# Mutating a minibinder against a NUDIX hydrolase

A tyrosine on a β-strand, with a helix running alongside, marks the binding site on this target, a NUDIX hydrolase from the Terrabacteria group. The binder was a 90-residue miniprotein. Every structure and effect on binding described here is a prediction model's guess, presumably a sensible one, and none was measured.

Target sequence: MSETELVVVAIAILHQGDRFLMQLRDDIPGILYPGHWGLFGGHLEPGETPEVALRRELVEEIGYCPPQLALFGEYADARVVRYVFQGALEVGLEALVLGEGWDFALLTVEEIQKGDRFSPKAGVRPLGTPHQRILLDFIAQNRSELARGGGCGF

Starting binder: QEKYFLELFKKLKVSEEDIKEDKTIPFIRSFTNKKGEKFLLASAFYQSDNPKNQKASFVVAKFENGKWKIVINKENVSLEEYEKVLKELR

Predicted complex (target, then binder):
């Protein structure tokens, strides 16, 4: 029986066609998956719903929040509960203002399947394992619609 | 729902030692598909030098008539089979 309290976060699958917006996390001690590609989002504050928390974090982290966010699901492991939302990225990367992190990019399905991507700032860096699994599950369930350039509302 | 997560996870037949040694990576997912059907998925992914050869074990429960019912239980299958099942649940 675990006596440790679980960390609760909300994160976003932000997609543009068959590409996915990811953050290269700072390579610093004390955070999960330092120097790894991950999804934008963060901790819930007391009293927040997961969607409210995610919208706040997206504004802070990239200066943008999609008008529509839909719950994809809830992923849990022994340490973290992740409420995962998905939404269309309806602006180009030039409209985003990276507030934290080493880099950001739109990753392809192939890069997500491989599990790493080159950053001109940091070299080849891996994806965080839970974020990769979440994206692979999303891709498996939505791939035909992604191939049509996201026209089905993903 | 938390209580049933633990019961579903136990059916994976994945040892706590393997998880502590990072030999397997477990996940529990809850979701509602496009038809409004509610599912719990407990999965474990076994480490492999070649990601294409990675194996998975997973159990799916569906919420029907006020209770959770196991509808899929697969042990040590390919990622292709795992992904096929996910497509069928969408």
């Amino acid at each position: 029986m675990s006596e440790t309290e679980l960390v609760v976060v909300a994160i976003a699958i932000l997609h543009q066609g068959d590409r996915f917006l990811m953050q290269l996390r700072d390579d610093i001690p004390g955070i999960l998956y330092p120097g790894h590609w991950g999804l934008f989002g963060g901790h819930l504050e007391p009293g927040e719903t997961p969607e409210v928390a995610l919208r706040r974090e997206l504004v802070e982290e990239i200066g943008y929040c999609p008008p529509q966010l839909a719950l994809f699901g809830e992923y849990a492991d022994a340490r973290v509960v992740r409420y995962v939302f998905q939404g269309a990225l309806e602006v180009g990367l030039e409209a985003l203002v990276l507030g934290e992190g080493w880099d950001f990019a739109l990753l392809t399905v192939e890069e997500i399947q491989k599990g790493d991507r080159f950053s001109p700032k940091a070299g080849v860096r891996p994806l965080g394992t839970p974020h990769q699994r979440i994206l692979l599950d999303f891709i498996a369930q939505n791939r035909s619609e992604l191939a049509r350039g996201g026209g089905c509302g993903f | 729902q938390e209580k049933y997560f633990l019961e579903l996870f136990k059916k994976l037949k994945v040892s706590e030692e393997d998880i502590k040694e990072d030999k397997t990576i477990p996940f529990i997912r809850s979701f509602t598909n496009k038809k409004g059907e509610k599912f719990l998925l407990a999965s474990a992914f076994y480490q492999s030098d070649n990601p294409k050869n990675q194996k998975a074990s997973f159990v799916v429960a569906k919420f029907e008539n006020g209770k959770w019912k196991i509808v899929i239980n697969k042990e040590n299958v390919s990622l292709e089979e795992y992904e096929k099942v996910l497509k069928e649940l969408r």

That tyrosine was target Y75. On either side of it, target E74 and A76 formed backbone hydrogen bonds with the binder's first strand, while the binder's third helix lay against target D137, A140 and Q141. Each step mutated the best design so far, and mutations were carried forward only where stated.

## Step 1: R29V + D49K

Binder R29, on the first strand, packed against target F72 and Y75, hydrogen-bonded to Y75 and Q141, and formed a salt bridge with D137. Binder loop residue D49 had no stable contact.

The pair underperformed in silico. Valine retained only the Y75 packing, probably being too short and nonpolar to engage the target helix. Binder R90 picked up contacts with target F72 and Q141, evidently without making up the loss.

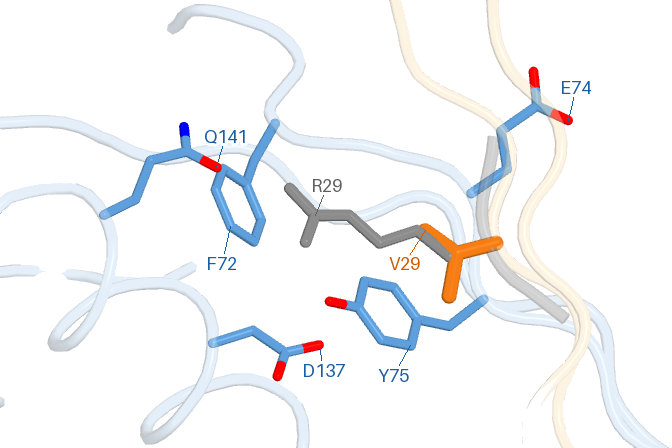
R29V near target F72, Y75, D137 and Q141, with the old side chain gray, the new one orange and target residues blue. Here and below, any dashes link polar atoms that lie close in one sampled model; a bond that most other predictions lack is treated as absent in the text.

## Step 2: Y82W + R90Q

On the binder's third helix, Y82 packed against and hydrogen-bonded to target D137; the binder's terminal R90 rested on target Q141.

Predicted affinity was lower. Both replacements preserved those contacts, but binder L86 lost its backbone hydrogen bond to target Q141, perhaps reflecting a less comfortable fit between the helices.

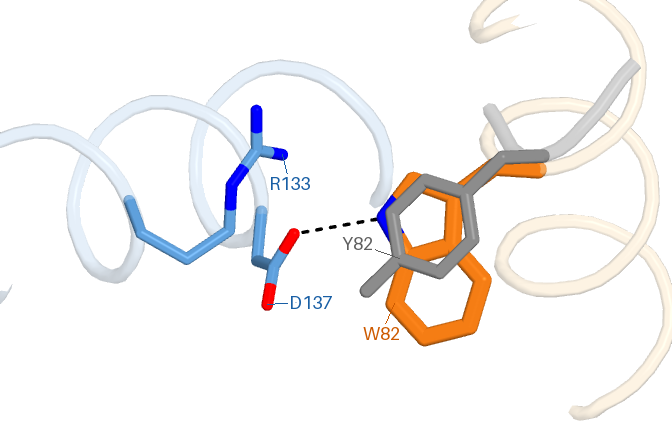
Y82W beside target R133 and D137.

## Step 3: P26K + Y82N

Binder P26, on the first strand, had no lasting contact, whereas Y82 engaged target D137.

This variant came out far behind in the prediction. The binder shifted, and although K26 gained a backbone hydrogen bond with target A76, N82 only grazed target R133 and D137. Asparagine probably lacked tyrosine's reach.

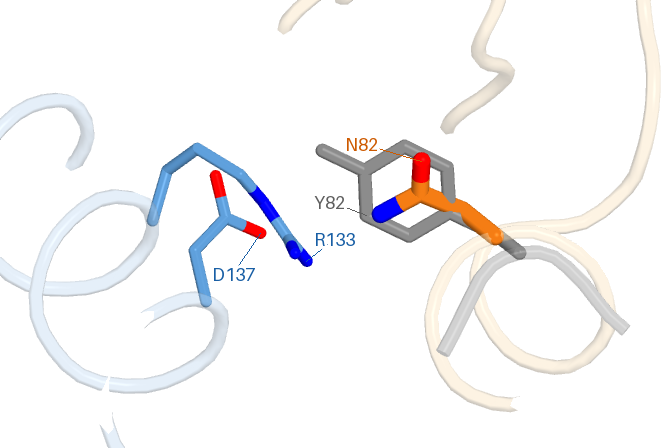
Y82N beside target R133 and D137.

## Step 4: R29N + L86A

Binder R29 spanned the target's strand and helix. Binder L86, on the third helix, lay against target D137 and Q141.

The mutations were predicted to be severely damaging. In a shifted pose, N29 held only target Y75, and A86 made no stable contact. Shortening both side chains likely loosened the hold on the target helix.

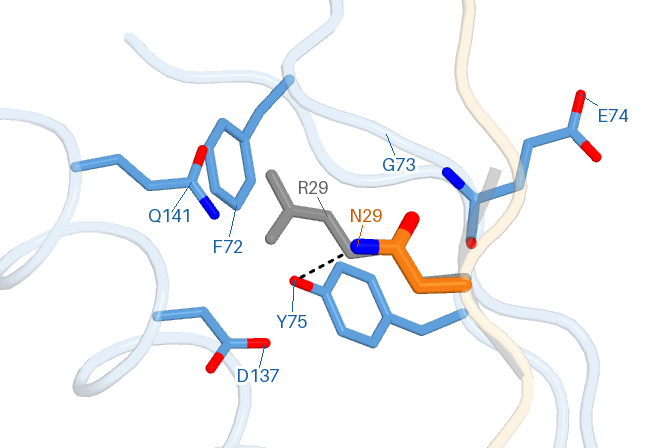
R29N among target F72, Y75, D137 and Q141.

## Step 5: F45Y + L86A

Binder F45, on the second strand, leaned on target R133, while L86 covered target D137 and Q141.

Predicted affinity was much lower. The binder could not be placed reliably, so no contacts explain the result, although sharing L86A with step 4 casts suspicion on that truncation.

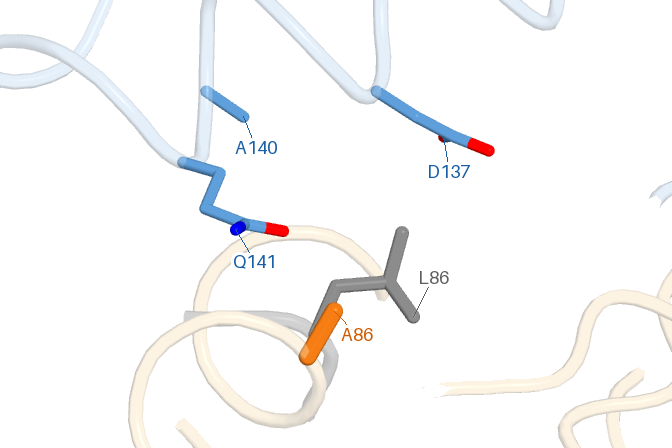
L86A with target D137, A140 and Q141.

## Step 6: R29E + L86G

Binder R29 and L86 both contacted target D137 and Q141.

The design underperformed badly in silico, and its placement was uncertain. Glutamate would put a negative charge near acidic D137, while glycine removes packing and tends to destabilize helices; either could have contributed.

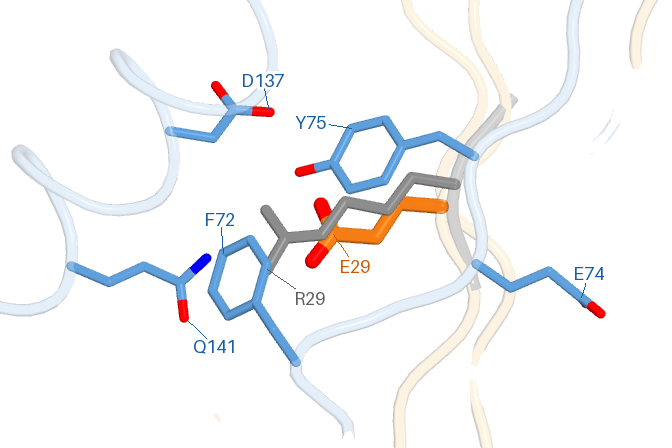
R29E with target F72, Y75, D137 and Q141.

## Step 7: R29E + L79V

Here the charge reversal at binder R29, the partner of target D137, accompanied a mutation at third-helix L79, which only brushed target R133.

This pair also fell far behind in the prediction, with no dependable pose. Because L86 was intact and L79 peripheral, R29E seems the likelier cause, though it was never tested alone.

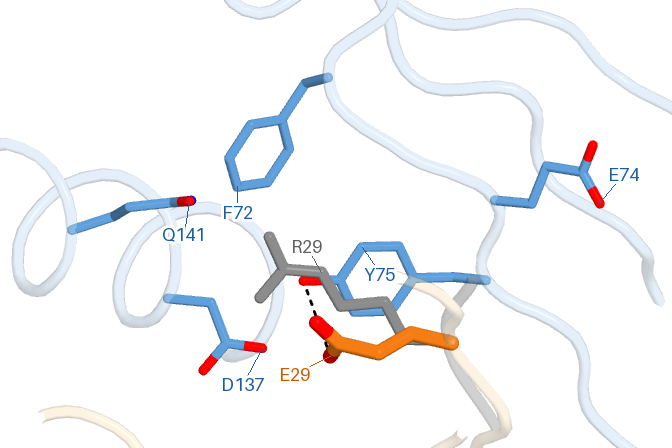
R29E near target E74, Y75 and D137.

## Step 8: I28V + Q54E

Binder I28 paired with target A76 through its backbone, and loop residue Q54 had no regular partner on the target.

The combination was predicted to be strongly damaging. Yet V28 kept the backbone bond and E54 made no stable contact, so the contacts leave this loss unexplained.

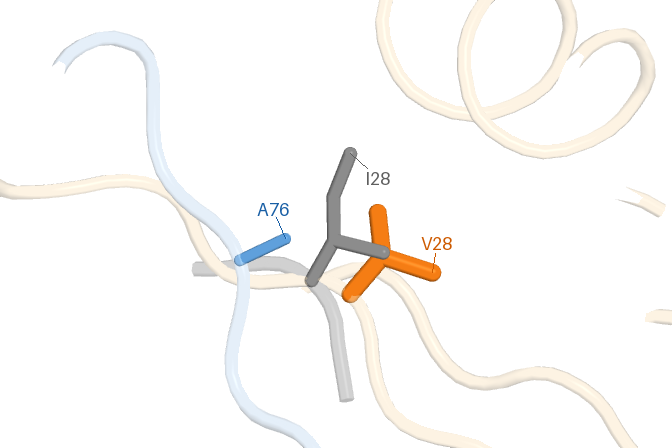
I28V opposite target A76.

## Step 9: F31H + E83Q

Binder F31, on the first strand, skimmed target F72, G73 and Q141, while third-helix E83 rested on target A140.

The variant came out behind in the prediction. Q83 still met A140, but H31 brushed only Q141. A smaller, more polar ring may have suited the surface near F72 less well.

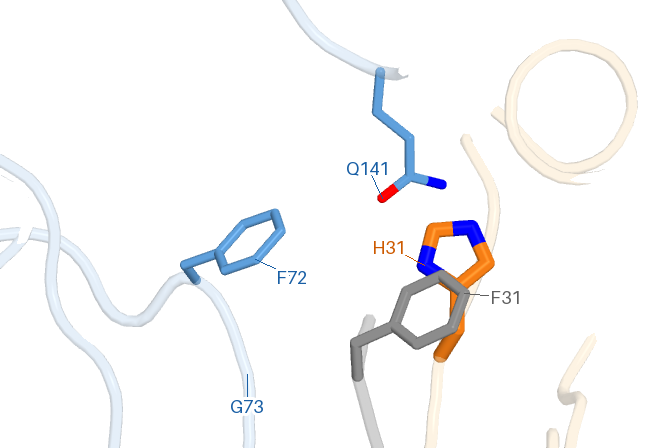
F31H near target F72, G73 and Q141.

## Step 10: S30F + F31E

Binder S30 shared backbone hydrogen bonding with target E74, and its neighbour F31 lightly touched target F72, G73 and Q141.

Predicted affinity dropped sharply. F30 kept the strand pairing and E31 gained a hydrogen bond to Q141, so the contacts offer no clear cause. Added negative charge near an acidic site is one possibility.

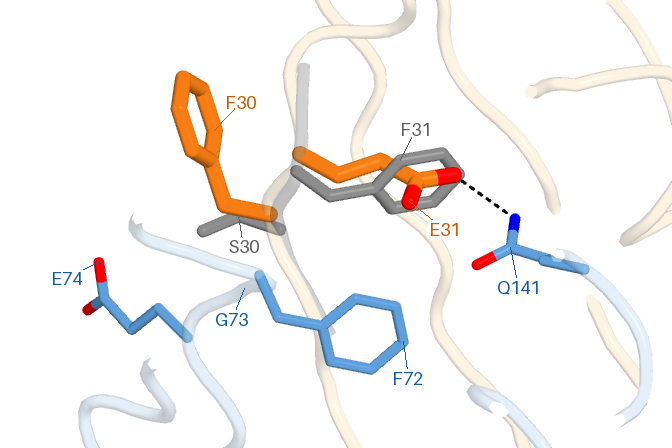
S30F + F31E alongside target F72, G73, E74 and Q141.

## Step 11: I28A + R29K

Binder I28 paired with target A76, while R29 reached target F72, Y75, D137 and Q141.

In silico, the pair underperformed by a wide margin. K29 retained the Y75 packing and D137 salt bridge but lost arginine's hydrogen bonds, and the binder shifted off target T129 and P130. Positive charge alone may be insufficient here, though the smaller A28 could share the blame.

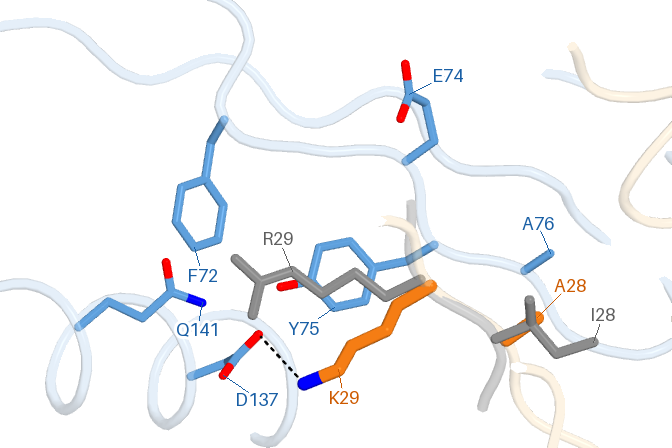
I28A + R29K with target F72, Y75, A76, D137 and Q141.

## Step 12: E83L + L86I

Along the binder's third helix, E83 touched target A140, and L86 touched target D137 and Q141.

The prediction put this design behind. L83 added contact with target L136, but I86 lost D137 and the pose moved. Isoleucine branches closer to the backbone than leucine and may have fitted less well.

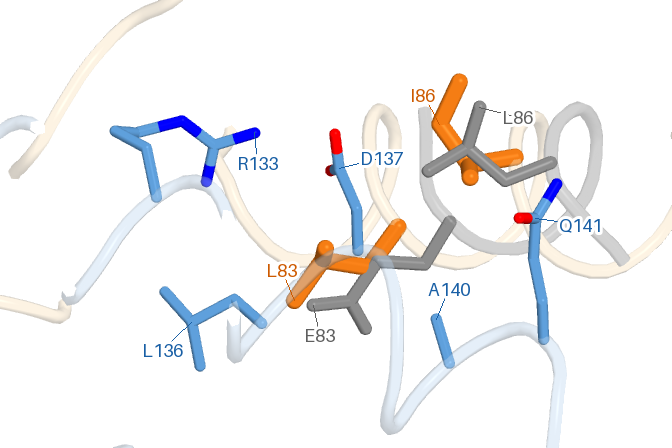
E83L + L86I facing target L136, D137, A140 and Q141.

## Step 13: S30K + D49K

Binder S30 met target E74 backbone to backbone, while D49 had no stable target contact.

The variant outperformed the starting binder in silico and became the best design so far. Contacts were essentially unchanged, but lysine beside acidic E74 plausibly improved the electrostatics. D49K also made the binder more positive, so neither mutation can take sole credit.

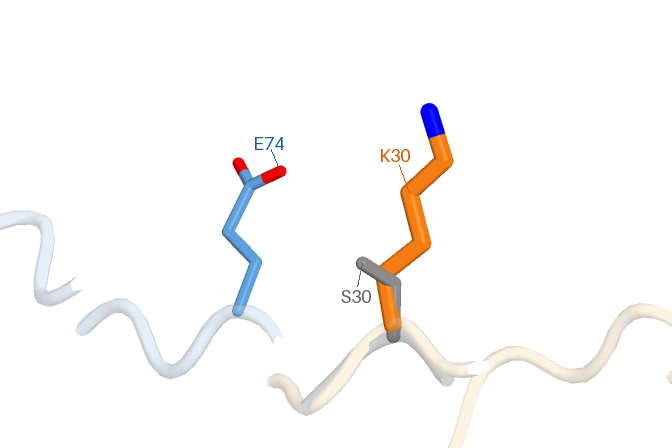
S30K opposite target E74.

## Step 14: F31W + Q47P

In the design now carrying S30K + D49K, binder F31 grazed target F72, G73 and Q141, and loop residue Q47 had no persistent contact.

The mutations were predicted to be tolerated, with no clear gain, and were not kept. W31 made the same light contacts, suggesting room for a larger ring.

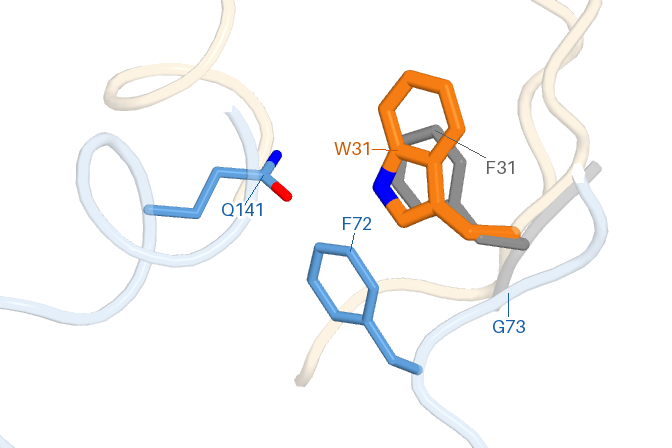
F31W near target F72, G73 and Q141.

## Step 15: I28L + K87L

Binder I28 held target A76 through the backbone alone, and third-helix K87 lay against target A140.

Predicted affinity stayed about level, and the pair was set aside. L28 added packing against A76, while L87 contacted target Q141 instead of A140. These changes may have been small or offsetting.

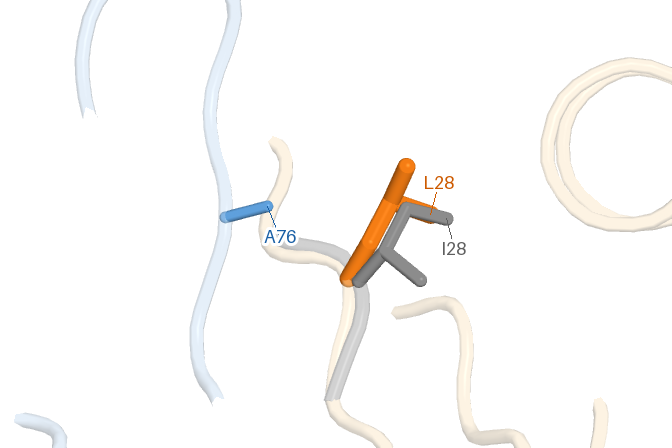
I28L opposite target A76.

## Step 16: I28L + F31W

Both mutations lay on the binder's first strand, where I28 paired with target A76 and F31 skimmed target F72, G73 and Q141.

Together they came out ahead in the prediction and joined the best design so far. L28 packed against A76, W31 kept its light contacts, binder K30 formed a salt bridge with target E74, and binder R29 gained hydrogen bonding to target Y75. The strand may have seated better overall. Neither mutation had brought a gain with its earlier partner, so either their effects combined or those partners had masked a benefit.

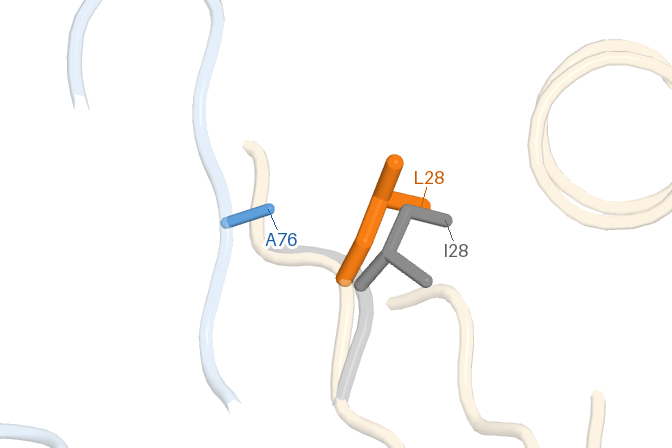
I28L beside target A76.

## Step 17: I25E + R29V

Binder I25, on the first strand, rested on target T129. R29 now contacted target F72, Y75 and Q141, without its original D137 salt bridge.

The pair was predicted to be damaging and was dropped. E25 scarcely reached T129, V29 kept only Y75, and binder L28 and L86 lost packing against target A76 and Q141, respectively. As in step 1, arginine appeared to support neighbouring contacts too.

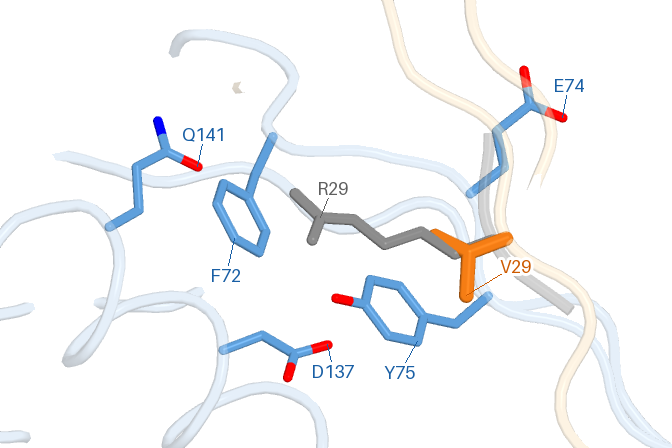
R29V among target F72, Y75, D137 and Q141.

## The resulting design

The best design overall came from step 16. It carried I28L + S30K + F31W + D49K and outperformed the start in silico, with a confidently predicted interface.

Final binder: QEKYFLELFKKLKVSEEDIKEDKTIPFLRKWTNKKGEKFLLASAFYQSKNPKNQKASFVVAKFENGKWKIVINKENVSLEEYEKVLKELR

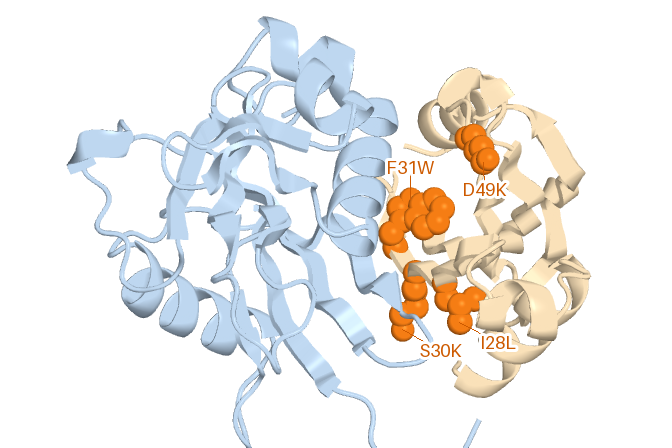
The final complex, with the target pale blue, the binder pale orange and side chains that differ from the start as orange spheres.

## What this target wants from a binder

The predictions favor a binder strand paired with target E74 and A76, carrying leucine at position 28, arginine at 29, lysine at 30 and a large aromatic at 31. Arginine's length and hydrogen bonding appear especially suited to linking target Y75 and Q141: every variant replacing it fell behind.

Against the target helix, they favor keeping binder Y82 on target D137 and binder L86 on D137 and Q141. Hydrophobic binder residues I25, F27 and F45 covered target T129, P130 and R133, while binder K34 paired with target E145.

The predictions argue against acidic residues at binder positions 29 and 31, and against smaller side chains at 28, 29, 82 and 86. Since mutations always came in pairs, each single-position preference remains an inference.